# Substitutions in a minibinder against a Halolamina Roadblock/LAMTOR2 protein

The target is a Roadblock/LAMTOR2 domain-containing protein from Halolamina.

Target sequence: MSELDAEPIHTALADRLGTALRGVIVYDGTGIDHSLRADVADQYTEEAVRSFVDNSIVHQLDAPTVEESFELGSLEAVVRTFERSWVVRVADGPKRGCLFSVERDEDVTMAAVEDGIEIVQDVLPE

Starting binder: QSSSDDFLEAQKEARKIMAKLLSNDDKVDEELVKEVAKEIEEAFKKYEGNDDVDWLREILKSYFKRLLKKLKKKNIFL

In silico complex, binder last:
């Protein structure tokens, strides 16, 4: 049974990241749930959220090739660094995962982002 | 082969075909997108009936549709 709920993940991430956390999106196949900071929610339509998830799935296609070719273990997360934010994808298999976004400011470091990845991994079901 | 092995192979095939688009923003036009979409459909025929491959097919179709829409807007202004 699909039990998509972004709220527990949002709460756990917010405990570490505070107001720098811009939002959380979870997906499982075609299912999506999200919890976005209010100002971010005002910026994005549901169609934009779906597009972001779909694009993320398309770009995840590379994972099986890397895992087989380099013997580094499973690809767990991808961090994209933008001028004002980090956008993080934590995969939980080929059809399932979590995206979260974090403000880049003086108080937030990559260590906090890596902690966020581990928090998501601990909350996502196997 | 199991259906999870088939899905893994479909992902690898799609990656090879999609390489033309995913790393080459400056050279993408409508003709290339349509050719890639056609190659994906052809490559996925042998996986007909596999629910995971069907899911990926629909994701890719949506992706191609959005990309073609963007390219048509670009052509209208030129």
């Amino acid at each position: 049974m699909s039990e998509l709920d972004a709220e527990p993940i949002h709460t756990a991430l917010a405990d570490r990241l505070g107001t720098a956390l811009r939002g959380v999106i979870v997906y499982d196949g075609t299912g999506i749930d999200h919890s976005l900071r209010a100002d971010v929610a005002d910026q994005y339509t549901e169609e934009a959220v779906r597009s972001f998830v779909d694009n993320s799935i398309v770009h995840q296609l590379d994972a099986p090739t890397v895992e087989e070719s380099f013997e580094l273990g499973s690809l767990e997360a991808v961090v994209r660094t933008f001028e004002r934010s980090w956008v993080v994808r934590v995969a939980d298999g080929p059809k399932r995962g979590c995206l979260f976004s974090v403000e880049r400011d003086e108080d937030v470091t990559m260590a906090a982002v890596e902690d966020g990845i581990e928090i998501v991994q601990d909350v996502l079901p196997e | 082969q199991s259906s999870s092995d088939d899905f893994l192979e479909a992902q690898k095939e799609a990656r090879k075909i999609m390489a033309k688009l995913l790393s080459n923003d400056d050279k993408v036009d409508e003709e290339l997108v349509k050719e890639v979409a056609k190659e994906i459909e052809e490559a996925f025929k042998k996986y007909e009936g596999n629910d995971d491959v069907d899911w990926l097919r629909e994701i890719l179709k949506s992706y191609f549709k959005r990309l073609l829409k963007k390219l048509k807007k670009k052509n209208i202004f030129l």

However plausible they look, all structures and binding effects here are computed, not measured.

## Variant 1: Lys12 to Tyr, Arg15 to Trp, Leu22 to Asn, Asp52 to Arg

This variant ranks lower than the starting design, which remains the incumbent. Originally, binder Arg15 in helix 1 lies against target Leu61, and binder Asp52 in helix 3 forms a salt bridge with target Lys95. Arg52 could repel that lysine, but the new complex is too uncertain to show this.

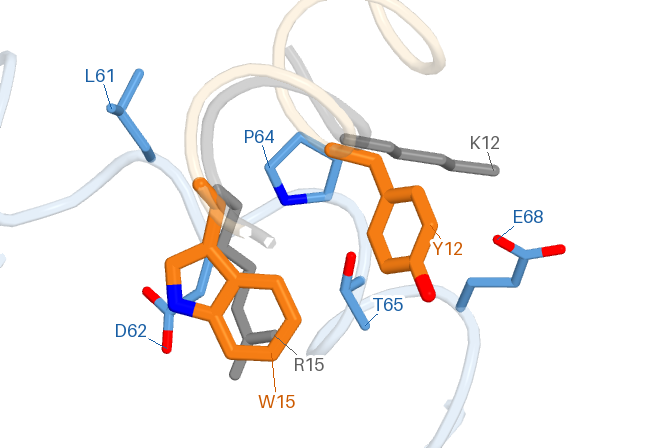
Arg15 to Trp and Lys12 to Tyr, with old side chains gray, new ones orange, and target Leu61, Asp62, Pro64, Thr65 and Glu68 blue. Only one of the repeated predictions is pictured each time, with dashes for its possible hydrogen bonds; the text goes by what most predictions agree on, which may be fewer bonds.

## Variant 2: Ala14 to Trp, Ser62 to Gln

The pair makes a far poorer predicted binder. The small binder residues Ala14 and Ser62 only graze target Leu61 and Asp54, respectively. Larger ones may crowd the interface, though no reliable model of the complex emerges.

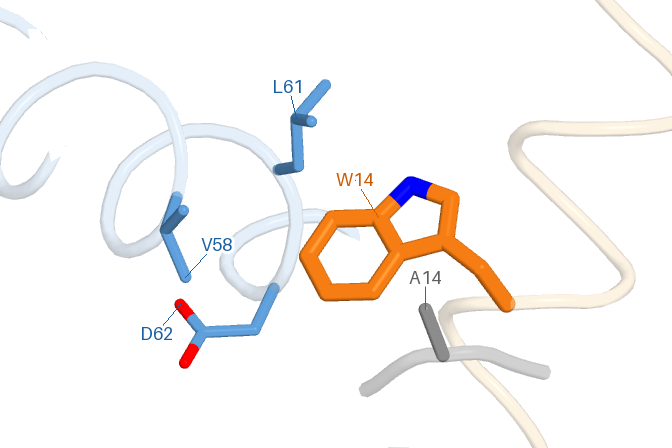
Ala14 to Trp, beside target Val58, Leu61 and Asp62.

## Variant 3: Phe7 to His, Leu8 to Val, Leu56 to Lys, Tyr63 to Glu

The predicted effect is strongly negative. In the incumbent, Phe7 rests on target Pro94 and Lys95, and Tyr63 on target Asn55 and Val58. More polar replacements plausibly cover these patches less well, but the variant cannot be placed with confidence.

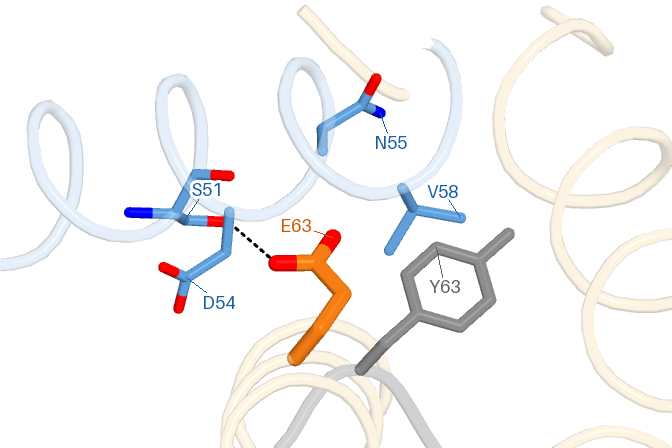
Tyr63 to Glu, with target Ser51, Asp54, Asn55 and Val58.

## Variant 4: Leu8 to Phe, Leu60 to Lys, Tyr63 to His, Arg66 to Tyr

A much weaker binder is expected. Binder Leu60 and Tyr63 originally cover target Val58, while Arg66 pairs with target Asp54. The new geometry is unresolved; a charge beside the valine and removal of the salt bridge are both possible costs.

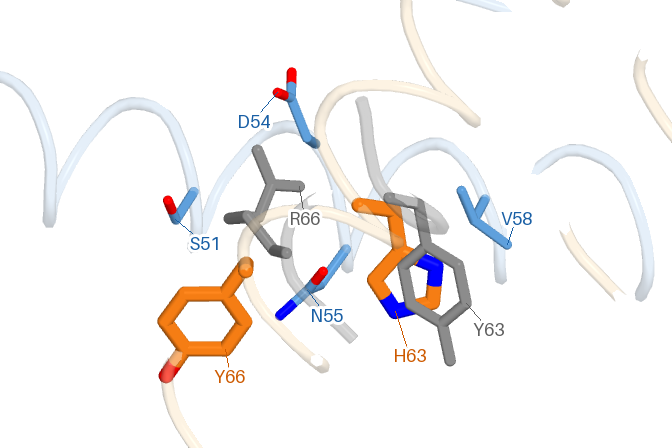
Tyr63 to His and Arg66 to Tyr, with target Ser51, Asp54, Asn55 and Val58.

## Variant 5: Met18 to Val

This substitution ranks higher, and the variant becomes the incumbent. In binder helix 1, methionine brushes target Val58 and Leu61, whereas valine brushes only Val58. These light contacts do not explain the gain, although a shorter side chain might let neighbouring residues settle closer to the target.

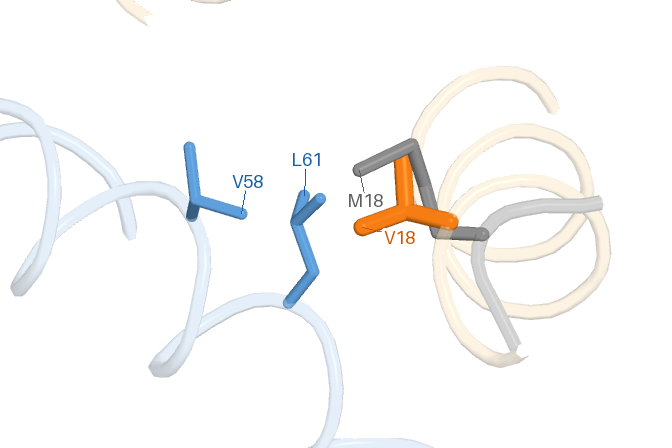
Met18 to Val, near target Val58 and Leu61.

## Variant 6: Tyr63 to His

Histidine here is predicted to destabilize the complex. Binder Tyr63 spans target Asn55 and Val58, but His63 keeps only the valine contact. The smaller ring probably covers less of the target helix.

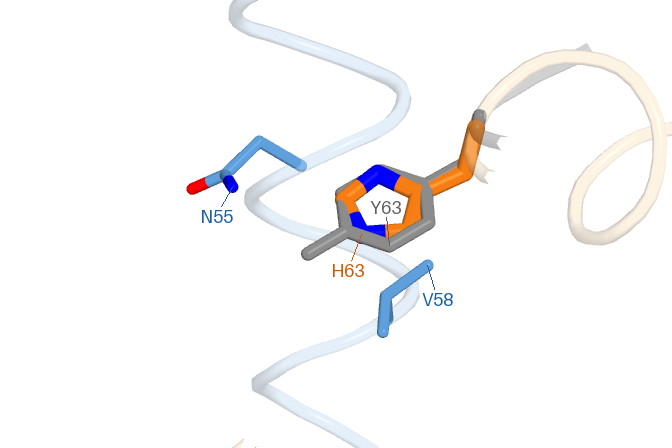
Tyr63 to His, beside target Asn55 and Val58.

## Variant 7: Phe7 to Tyr

One added hydroxyl gives a far poorer predicted binder. The ring stays on target Pro94 but leaves Lys95. Binder Gln11 also loses target Pro94, and Arg15 its salt bridge to target Asp62, while binder Trp55 gains a hydrogen bond to the backbone of target Gly29. A wholly nonpolar ring may better suit the proline ring and the lysine's hydrocarbon stem.

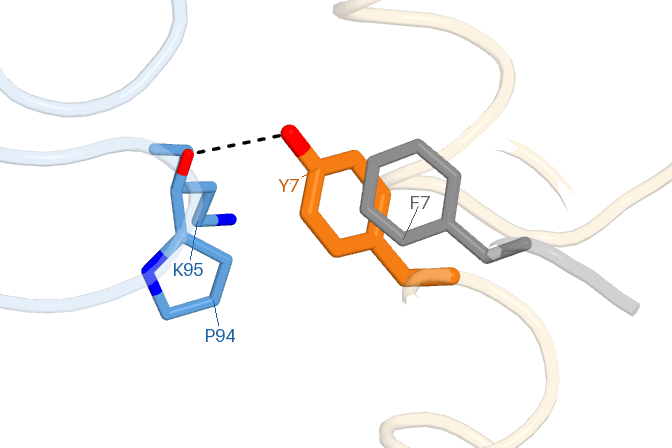
Phe7 to Tyr, with target Pro94 and Lys95.

## Variant 8: Leu56 to Pro

The variant ranks far lower. Incumbent Leu56 sits against target Leu61. Proline lacks the backbone NH needed for helical hydrogen bonding and may distort binder helix 3, but there is no dependable structure to check.

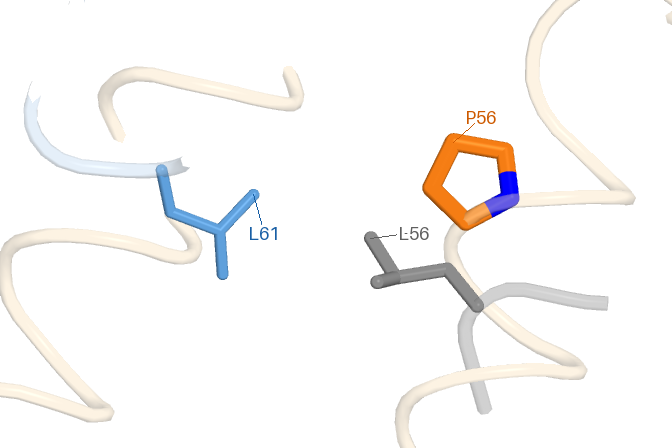
Leu56 to Pro, near target Leu61.

## Variant 9: Leu8 to Phe, Gln11 to Ala, Arg15 to Asp, Ser62 to Leu

Together these have a negative predicted effect. Binder Gln11 packs against target Leu61 and Pro94, whereas alanine merely skims Leu61 and Pro64. Binder Asp15 still meets target Leu61 and Asp62, but the salt bridge gives way to neighbouring acids, a likely penalty. Binder positions 8 and 62 keep their contacts.

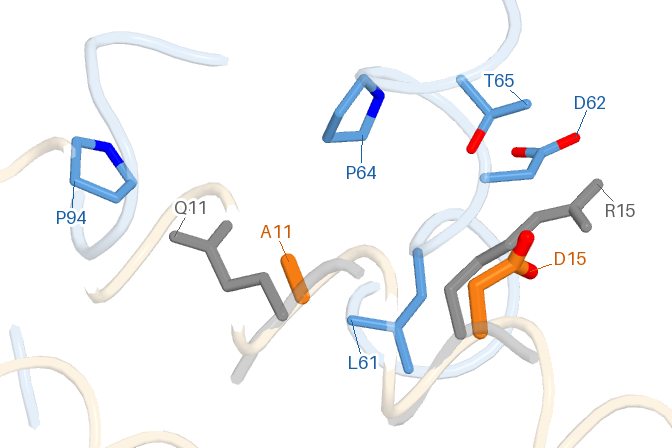
Arg15 to Asp and Gln11 to Ala, with target Leu61, Asp62, Pro64 and Pro94.

## Variant 10: Leu22 to Ser, Arg66 to Glu

This variant is expected to be a weaker binder. Binder position 22 loses target His59. Glu66 still touches target Ser51, but gives up the bridge to Asp54 and lies near the like-charged target Glu47. New links from binder Ser62 to target Asp54 and binder Lys69 to target Glu47 apparently do not compensate.

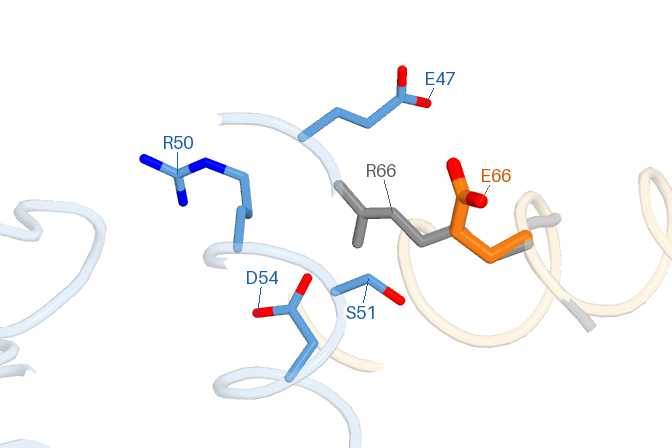
Arg66 to Glu, among target Glu47, Arg50, Ser51 and Asp54.

## Variant 11: Gln11 to Asn, Ala14 to Val, Leu22 to Glu, Arg66 to Lys

The combination is predicted to destabilize the complex greatly. The replaced residues contact target Leu61, Pro94, His59, Ser51 and Asp54. Lysine preserves the charge at binder position 66, but with other substitutions present and no trustworthy pose, its own effect is unknown.

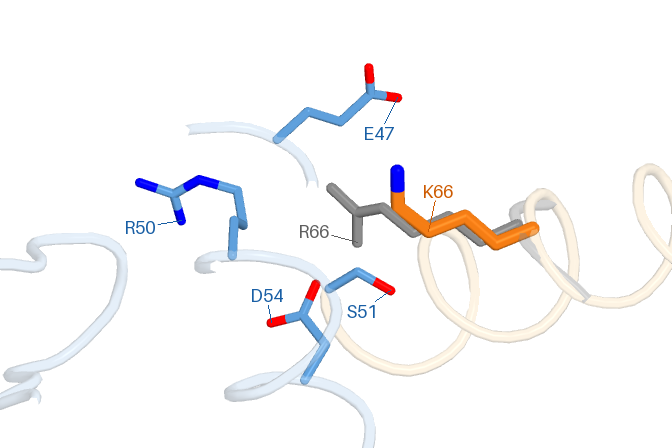
Arg66 to Lys, among target Glu47, Arg50, Ser51 and Asp54.

## Variant 12: Leu22 to Ile, Tyr63 to His

The pair ranks lower. Binder Ile22 keeps target His59 and adds Asp62, and His63 this time retains both target Asn55 and Val58. The contacts do not account for the decline, though it agrees with the result for His63 alone.

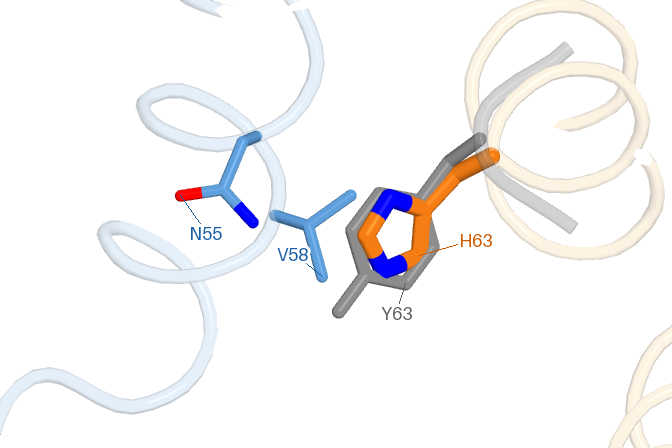
Tyr63 to His, with target Asn55 and Val58.

## Variant 13: Lys12 to Met, Arg66 to Tyr

The result is a poorer predicted binder. Salt bridges from binder Lys12 to target Glu68 and binder Arg66 to target Asp54 disappear, leaving methionine grazing target Thr65 and tyrosine against target Ser51. Binder Arg15 also loses its bridge to target Asp62. Reduced charge pairing is a reasonable explanation, even though binder Lys69 picks up target Glu47.

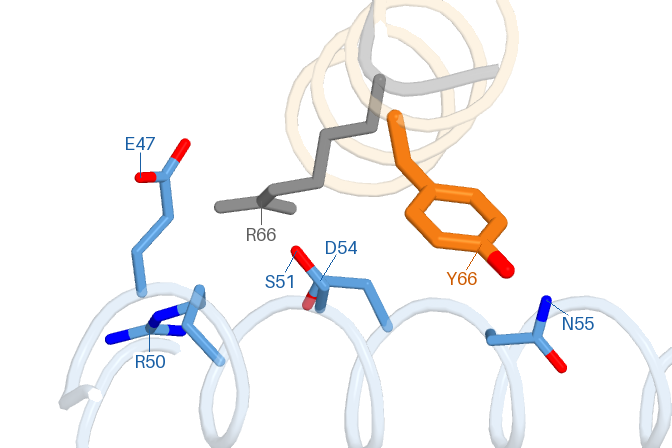
Arg66 to Tyr, near target Glu47, Ser51 and Asp54.

## Variant 14: Ser4 to Glu, Asp6 to Glu, Lys61 to Leu, Tyr63 to Trp

This set is predicted to stabilize the complex, and all four substitutions join Val18 in the incumbent. Binder Trp63 preserves the packing against target Asn55 and Val58 and adds a hydrogen bond to Asn55. Its broad ring and NH donor make it the likeliest contributor. The other three positions have no stable target contact before or after, but indirect effects cannot be excluded.

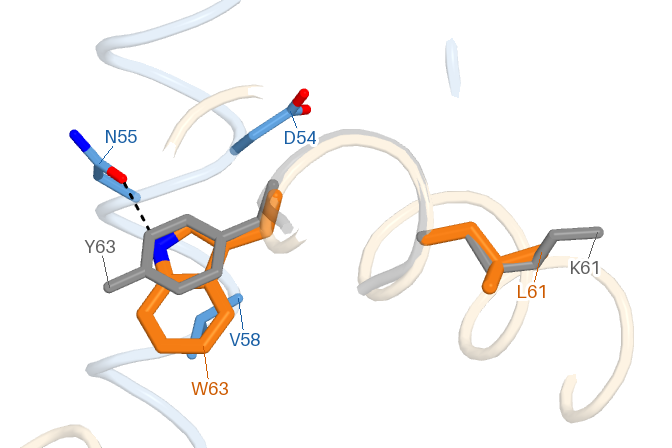
Tyr63 to Trp and Lys61 to Leu, with target Asp54, Asn55 and Val58.

## Variant 15: Phe7 to Tyr, Arg15 to Tyr, Leu60 to Ile, Ser62 to Asn

Against the new incumbent, the predicted effect is negative. Binder Tyr7 again holds target Pro94 and loses Lys95, while the other substituted positions keep their partners. Given variant 7, Tyr7 is the main suspect.

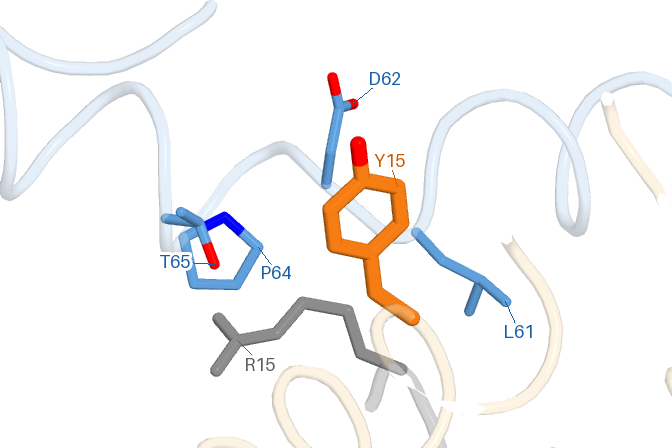
Arg15 to Tyr, with target Leu61, Asp62, Pro64 and Thr65.

## Variant 16: Leu22 to His, Ile59 to Leu

These two rank far below the incumbent. Binder position 22 loses its hold on target His59. In binder helix 3, Ile59 touches target Asp54 and Ile57, but leucine reaches only Ile57. Moving the side-chain branch outward may spoil the fit, though either substitution could dominate.

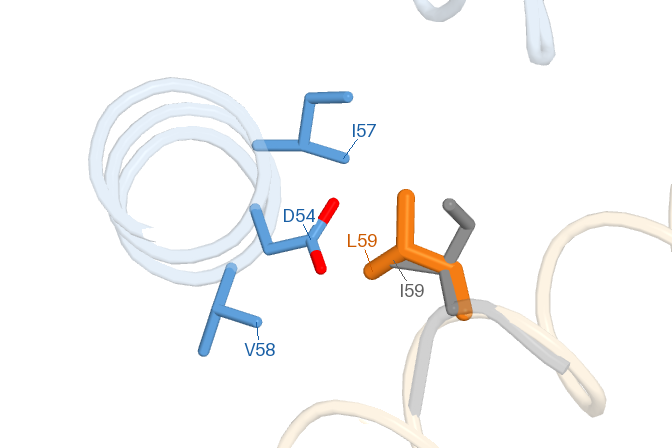
Ile59 to Leu, beside target Asp54, Ile57 and Val58.

## Variant 17: Ala14 to Tyr, Leu22 to Lys, Asp52 to Glu, Lys70 to Gln

Binding is expected to be much weaker. Yet binder Tyr14 packs more fully against target Leu61, Lys22 exchanges target His59 for a salt bridge with Asp62, and Glu52 keeps the bridge to target Lys95. Binder position 70 has no lasting contact either way. Binder Arg15 shifts off target Asp62, but the contacts offer no clear reason for so large a drop.

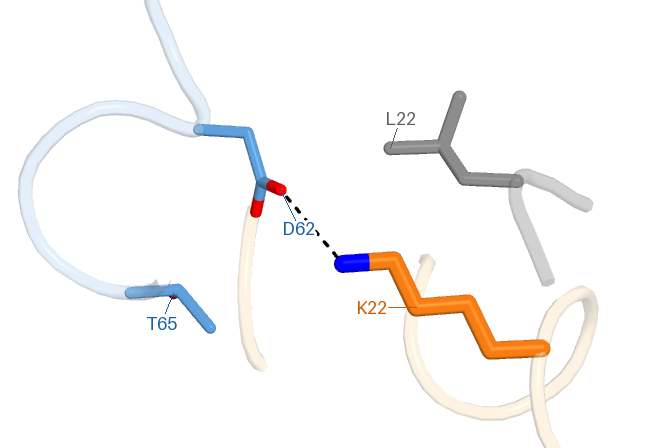
Leu22 to Lys near target Asp62 and Thr65, with the old binder overlaid on the new pose.

## Variant 18: Arg15 to Tyr

The predicted effect is roughly neutral, and the incumbent keeps Arg15. Both side chains lie against target Leu61 and Asp62. In this background, packing by a large side chain seems to matter more than positive charge.

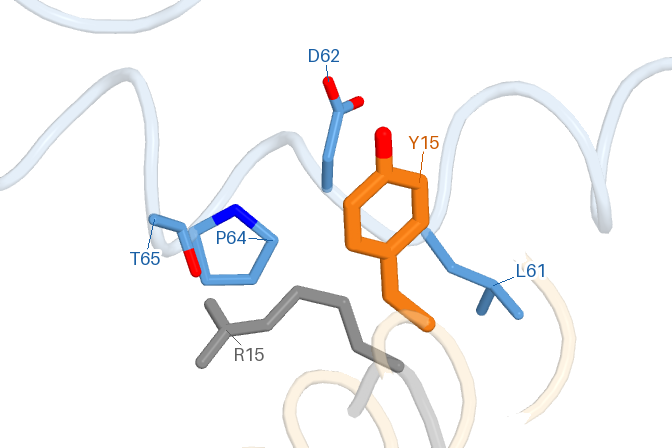
Arg15 to Tyr, beside target Leu61, Asp62, Pro64 and Thr65.

## Variant 19: Ile17 to Pro, Ile59 to Val

This variant is a better predicted binder, and both substitutions are kept. Binder Val59 retains target Asp54 and Ile57, perhaps because it branches next to the backbone, like isoleucine and unlike leucine. Binder position 17 has no persistent target contact, but proline might adjust helix 1, where Arg15 gains packing against target Pro64 and a hydrogen bond to the backbone of target Leu61. Neither substitution can be credited alone.

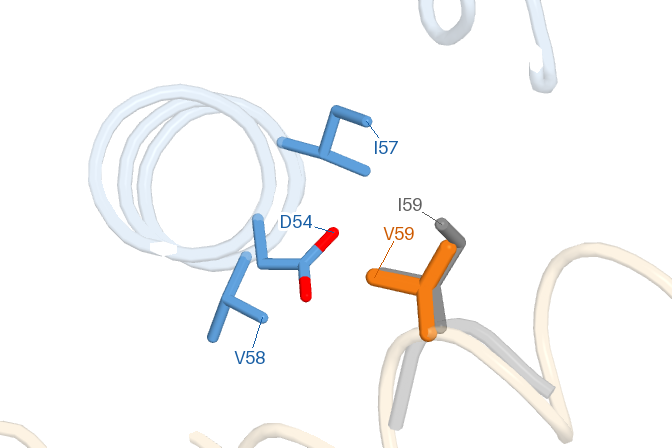
Ile59 to Val, with target Asp54, Ile57 and Val58.

## The final design

Variant 19 is the best overall and ranks far higher than the start, with a confidently modelled interface. It carries Ser4 to Glu, Asp6 to Glu, Ile17 to Pro, Met18 to Val, Ile59 to Val, Lys61 to Leu and Tyr63 to Trp.

Final binder: QSSEDEFLEAQKEARKPVAKLLSNDDKVDEELVKEVAKEIEEAFKKYEGNDDVDWLREVLLSWFKRLLKKLKKKNIFL

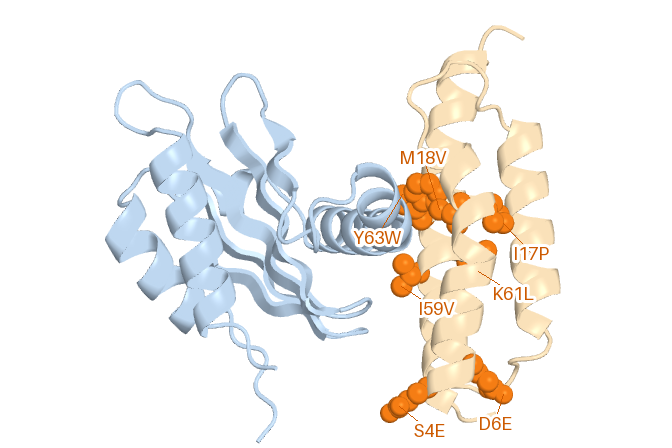
The final complex, with the target pale blue, the binder pale orange and side chains that differ from the start as orange spheres.

## What the predictions favor

On binder helix 3, the predictions favor a hydrophobic face flanked by complementary charges. Trp55 covers target Gly29, Thr30, Ile57 and Lys95, while Leu56 and Leu60 meet target Leu61 and Val58. Position 59 appears to suit a beta-branched residue against target Asp54 and Ile57, and position 63 a large aromatic over target Asn55 and Val58. At either end, binder Asp52 pairs with target Lys95 and binder Arg66 with target Asp54.

On helix 1, they favor Phe7 against target Pro94 and Lys95, valine over methionine at 18, and arginine or tyrosine at 15 over target Leu61 and Asp62. The best design also retains Gln11 against target Leu61 and Leu22 against target His59, although neither is varied alone.

The clearest things to avoid are tyrosine at binder position 7, proline at 56 and histidine at 63, each of which weakens predicted binding by itself. Combined substitutions argue more tentatively against bulk at 14, polar residues at 22, leucine at 59, lysine at 56 or 60, and charge reversal at 15, 52 or 66.